# Side-chain swaps in a minibinder against an archaeal PIN domain

A methionine on one helix of the target lies amid the nonpolar surface that this minibinder covers, with charged residues close by. The target is a PIN domain-containing protein from a Candidatus Bathyarchaeota archaeon.

Target sequence: MNGKSVYLDTSSLLKRYLEEKGSQVVDKVYEESEKGNIKAVFSIWNVGEALGVLDRYRRRNLLSSEDFDTAVKGLISESMKMSRLGSMEILPISSTSLVESWLLVLKHQIYVADALQISSSKESQCTLFLGADSKLIQAAIKEKLNAVNIETEPQDAINLLNSV

Starting binder: MKTKEQVIEEARAILEKHKDTKSEDAIIYIDFVKLMANHAQTQNVSEEAMKGIARIILFVLPHFLPPSDPLRQELKKVFEKYVNQ

Predicted starting complex, target first:
Amino acid sequence: MNGKSVYLDTSSLLKRYLEEKGSQVVDKVYEESEKGNIKAVFSIWNVGEALGVLDRYRRRNLLSSEDFDTAVKGLISESMKMSRLGSMEILPISSTSLVESWLLVLKHQIYVADALQISSSKESQCTLFLGADSKLIQAAIKEKLNAVNIETEPQDAINLLNSV
Amino acid sequence: MKTKEQVIEEARAILEKHKDTKSEDAIIYIDFVKLMANHAQTQNVSEEAMKGIARIILFVLPHFLPPSDPLRQELKKVFEKYVNQ
């Protein structure tokens, strides 16, 4: 497959830095990206949303200050290192993707942040879309994305990451 | 009052001053600020969105650079002034 690009929704992205159901799929994405077999993709929106979730967990005592610092530093460090190497792409939020996301909200009755991830994946022509929310995945499938729920179908995602 | 263009220009000058750092954390943080500045410029974000970007830059800063670090001190001064103007 020529230039396999894998979009990670925010919940998938966070599974790299917080041990959760589906983390093994995301770890595989990062491993294959570092080998040069795929490119990991998300947008600057995902970075902001991930930081917000981590800060909320710290404020609610779901993460210690030490674990919070480790997760934030890990997120930024890996993202910058992999972007420099070309194994990751952090997309801007274009006016086109923003407007399309509004249309997707109206079409699929999904949260606008989720819609923005679909529109960003489409603009970047990602070949695989990984998430952990059934409503998001169903909307992505209806938009003709190759979307997989990494919590409920982790082996399907692994098989797609291993295929050539 | 500084514009988004002036703040980005000042930030880039500071980053250039520190480009030869051997600190891995500083190298990574410099790349992060460049990413944010590049996005702000290529998308021609509003002044209000740029203030939001500056707040994110300031939020990440202490995770990479200690308070005594000259790069931290210089960037903090530029971005805090911009956010609070």

The methionine is target M80. Helix 2 of the binder lies across it and extends to target I44 and P92, while helix 3 covers target L51, F68, V72 and I76. All structures and changes in binding here are computed, and none is measured. Each mutant is compared with the baseline, the best design up to that point.

## H63W

Binder H63, on helix 3, rests against target F68, D69 and V72 and hydrogen-bonds to D69. With tryptophan here, predicted affinity falls. W63 keeps these contacts, but binder F59 loses target D55 and F68, and binder L35 loses target I90. The larger ring may shift how the binder sits, and the swap is dropped.

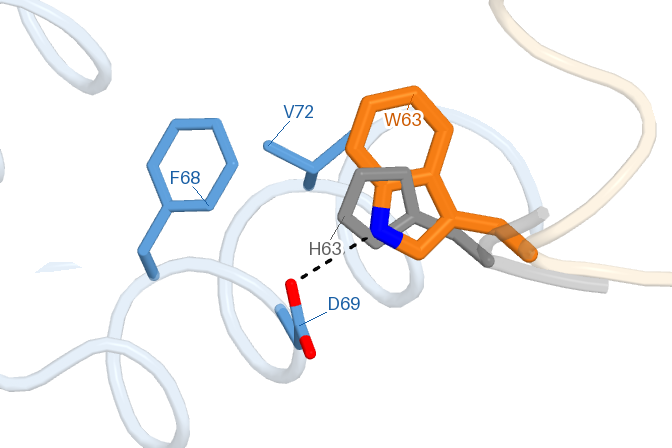
H63W beside target F68, D69 and V72, with the old side chain gray, the new one orange and target residues blue. Here and below, any dashes link polar atoms that lie close in one sampled model; the text counts only contacts that most of the models share.

## F32I

Binder F32, on helix 2, lies against target I76 and M80. The isoleucine mutant is far less likely to bind, by the model, and is rejected. No reliable bound arrangement emerges. A shorter, branched side chain probably cannot cover this patch as the flat ring does.

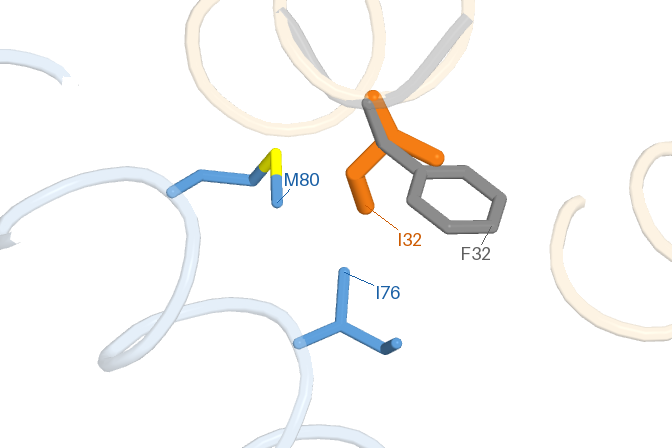
F32I overlaid on the baseline pose, with target I76 and M80.

## F64W

Binder F64, on helix 3, contacts target K73 and I76. The predicted effect of tryptophan is strongly negative, so F64 stays. The model cannot place this mutant with confidence, perhaps because the double ring does not fit the space.

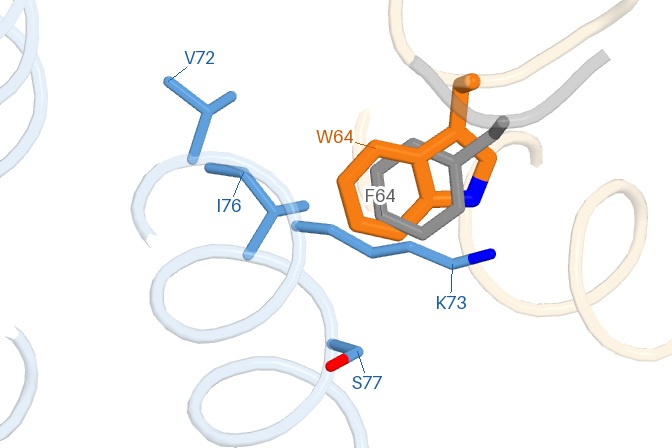
F64W with target V72, K73, I76 and S77.

## H63F

Phenylalanine replaces binder H63, the hydrogen-bond partner of target D69. Predicted affinity is about unchanged, and histidine is retained. F63 still touches target F68, D69 and V72 without the bond, suggesting that a ring of suitable size is enough. Elsewhere, binder E24 and F64 gain target K81 and S77 respectively, while binder F59 loses target D55.

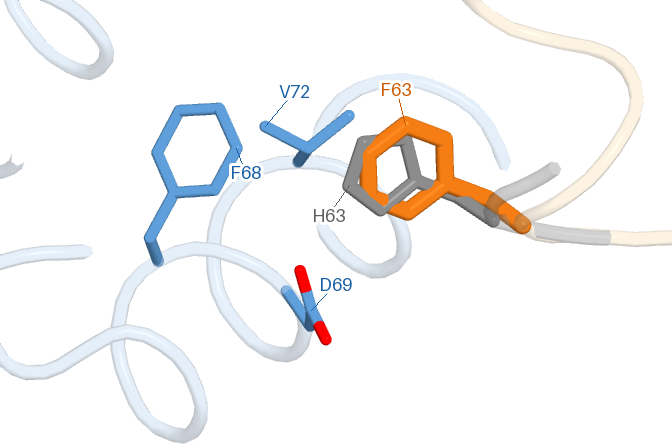
H63F with target F68, D69 and V72.

## K4S

Binder K4, on helix 1, has no lasting contact with the target. With serine, predicted affinity increases, and this mutant becomes the baseline. S4 makes no steady contact either, although binder Q43 now reaches target I93. The contacts offer no clear explanation, and the effect may be indirect.

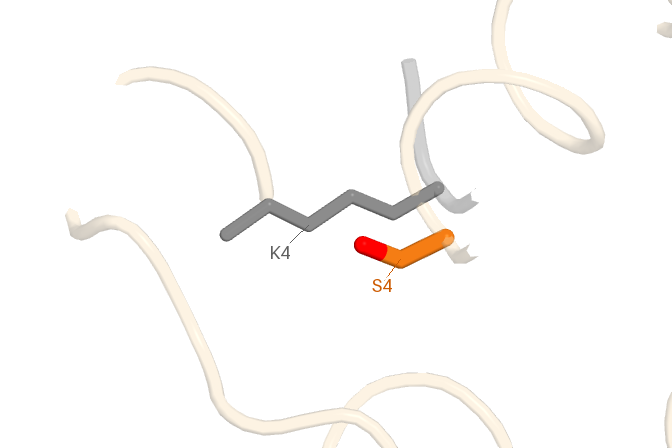
K4S, with no target residue near enough to draw.

## P67E

Binder P67 sits in a loop, without steady target contact. The predicted effect of glutamate is neutral, and the swap is not kept. E67 also stays clear of the target, which may explain the tolerance, though binder Q43 loses target I93.

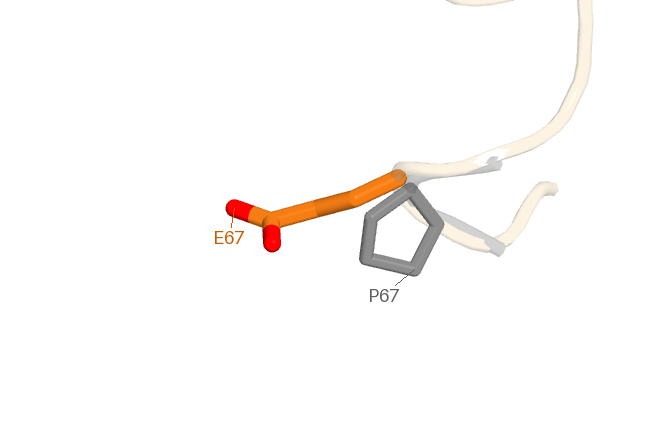
P67E, with no target residue in drawing range.

## F59V

Binder F59, on helix 3, packs against target L51, D55 and F68. The valine mutant is expected to be a much weaker binder and is discarded. V59 holds none of these contacts, probably because it is too short to reach across.

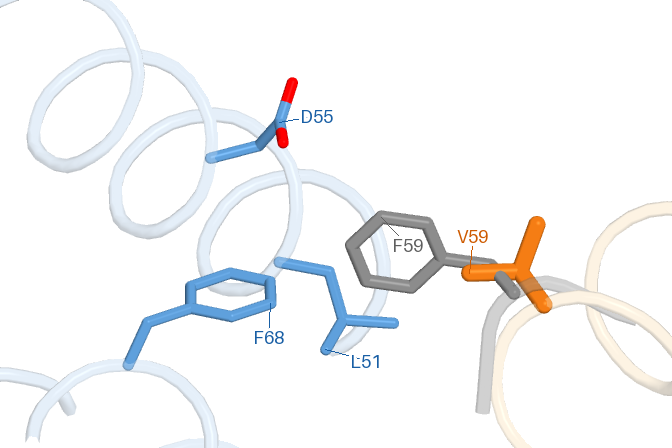
F59V with target L51, D55 and F68.

## F64E

Glutamate replaces binder F64 beside target K73 and I76. Predicted affinity decreases sharply, leaving the baseline as it is. The model finds no dependable pose. Glutamate could in principle pair with K73, but it is presumably a poor cover for nonpolar I76.

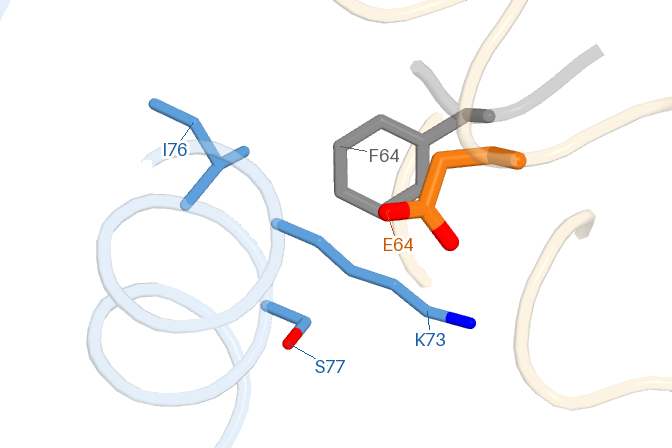
F64E with target K73, I76 and S77.

## I56Q

Binder I56, on helix 3, only grazes target L51. With glutamine, predicted affinity rises substantially, and the swap joins K4S in the baseline. Q56 lightly brushes target G48 and L51, too little to explain so large a gain. A flexible, polar side chain may suit this partly covered position better.

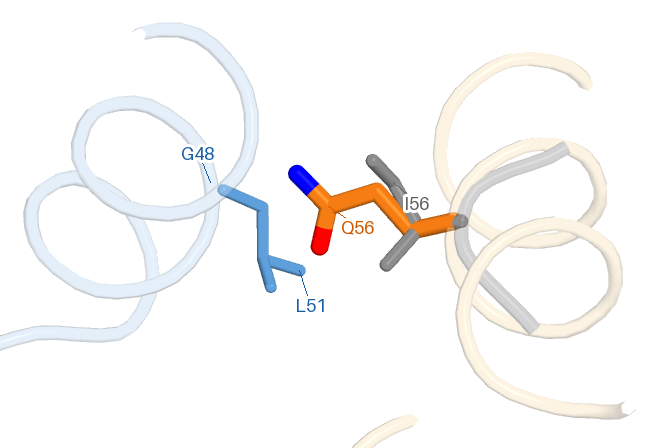
I56Q with target G48 and L51.

## H39M

Binder H39, on helix 2, touches target I44, P92 and I93 in the current baseline. The methionine mutant is less likely to bind, by the model, and is set aside. M39 keeps I44 and P92 but loses I93. Binder I28, L35 and Q43 also lose target I76, I90 and I93 respectively, so the histidine ring may help seat the whole helix.

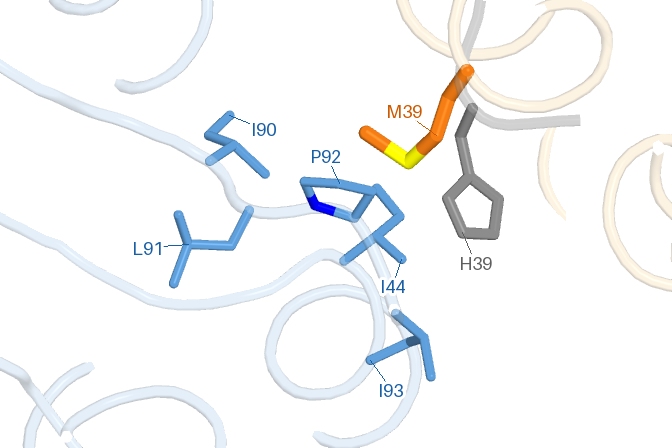
H39M with target I44, I90, L91, P92 and I93.

## I28D

Binder I28, on helix 2, lies against target I76, S77, M80 and K81. Aspartate leaves predicted affinity roughly level and is not adopted. D28 hydrogen-bonds to target S77 and forms salt bridges with target K81 and R84. These plausibly offset its lost packing against I76 and M80. Binder L35 also loses M80, while binder F64 gains S77.

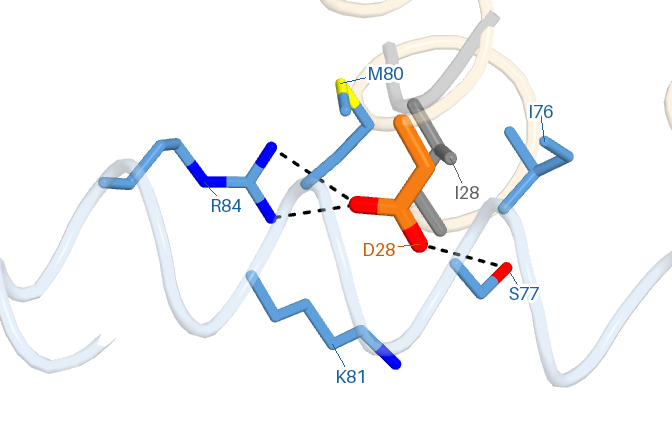
I28D with target I76, S77, M80, K81 and R84.

## F64S

Serine replaces binder F64, the ring against target K73 and I76. This mutant is expected to be a far weaker binder, and F64 remains. S64 makes no sustained target contact. Together with the tryptophan and glutamate results, this suggests a need for nonpolar bulk close to phenylalanine in size.

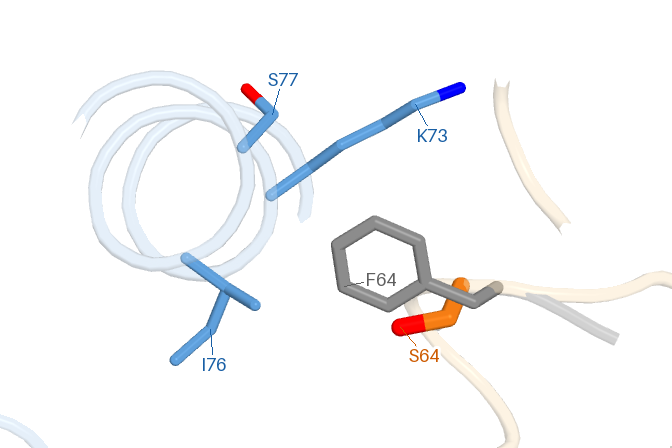
F64S with target K73, I76 and S77.

## K81G

The binder's own K81, on helix 4, has no steady target contact. With glycine, predicted affinity holds about even, and the baseline stands. G81 is likewise outside the interface, which probably accounts for the tolerance even though glycine tends to destabilize helices.

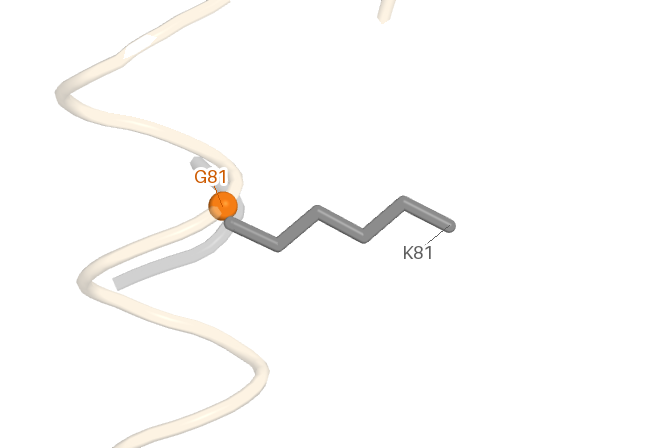
Binder K81G, with no target residue close enough to show.

## H63N

Asparagine replaces binder H63, which contacts target F68, D69 and V72. The predicted effect is negative, and the swap is dropped. N63 touches only V72, the bond to D69 is gone, and binder Q43 loses target I93. Since phenylalanine is tolerated without that bond, the missing ring is the likelier cause.

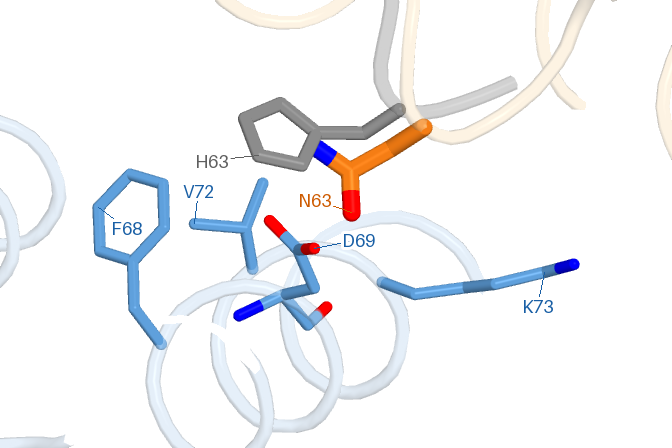
H63N with target F68, D69, V72 and K73.

## I28Q

Glutamine replaces binder I28 against target I76, S77, M80 and K81. Predicted affinity falls steeply, so isoleucine stays. Q28 keeps only S77, which binder F64 now touches too. Glutamine apparently gives up the nonpolar packing without the salt bridges that compensate in the aspartate mutant.

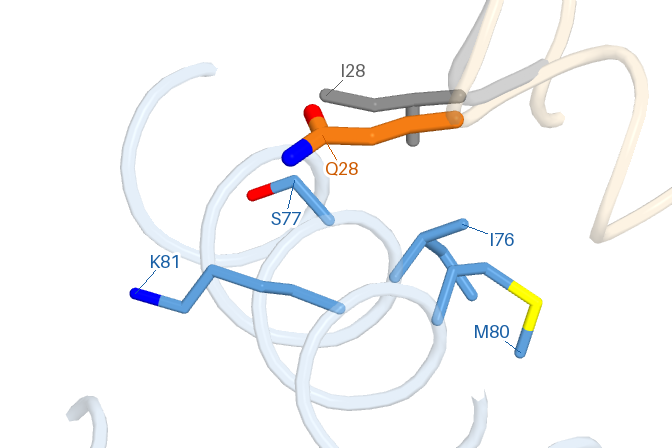
I28Q with target I76, S77, M80 and K81.

## The resulting design

The best design carries K4S and I56Q. It is expected to be a much stronger binder than the start, and its interface is modelled with confidence.

Final binder: MKTSEQVIEEARAILEKHKDTKSEDAIIYIDFVKLMANHAQTQNVSEEAMKGIARQILFVLPHFLPPSDPLRQELKKVFEKYVNQ

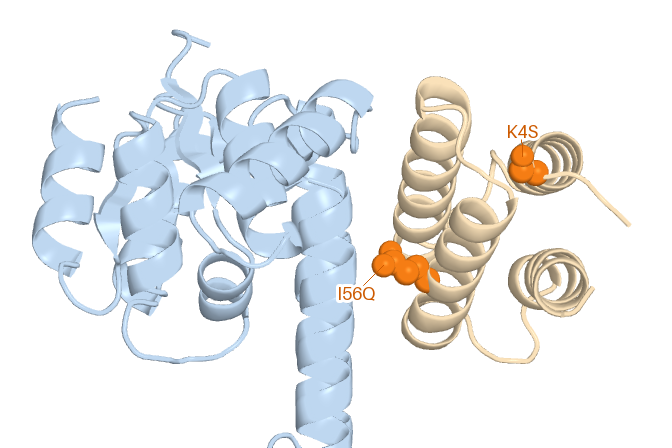
The final complex, with the target pale blue, the binder pale orange and the side chains that differ from the start as orange spheres.

## What this target wants

The predictions favor phenylalanine at binder positions 32, 59 and 64, covering the nonpolar surface around target L51, F68, I76 and M80. Smaller side chains are disfavored at each, as is tryptophan at 64.

Binder position 63 suits a single ring, histidine or phenylalanine, over tryptophan or asparagine. Position 39 favors histidine over methionine beside target P92 and I93. Position 28 accepts isoleucine for packing or aspartate for pairing with target K81 and R84, but neutral glutamine is best avoided.

Around this core, binder E24, D25 and D31 form modelled salt bridges with target K81, K73 and R84 respectively, though no mutant tests them. The predicted gains come from glutamine at binder position 56, on the fringe of the interface, and serine at position 4, outside it, with the central packing residues left in place.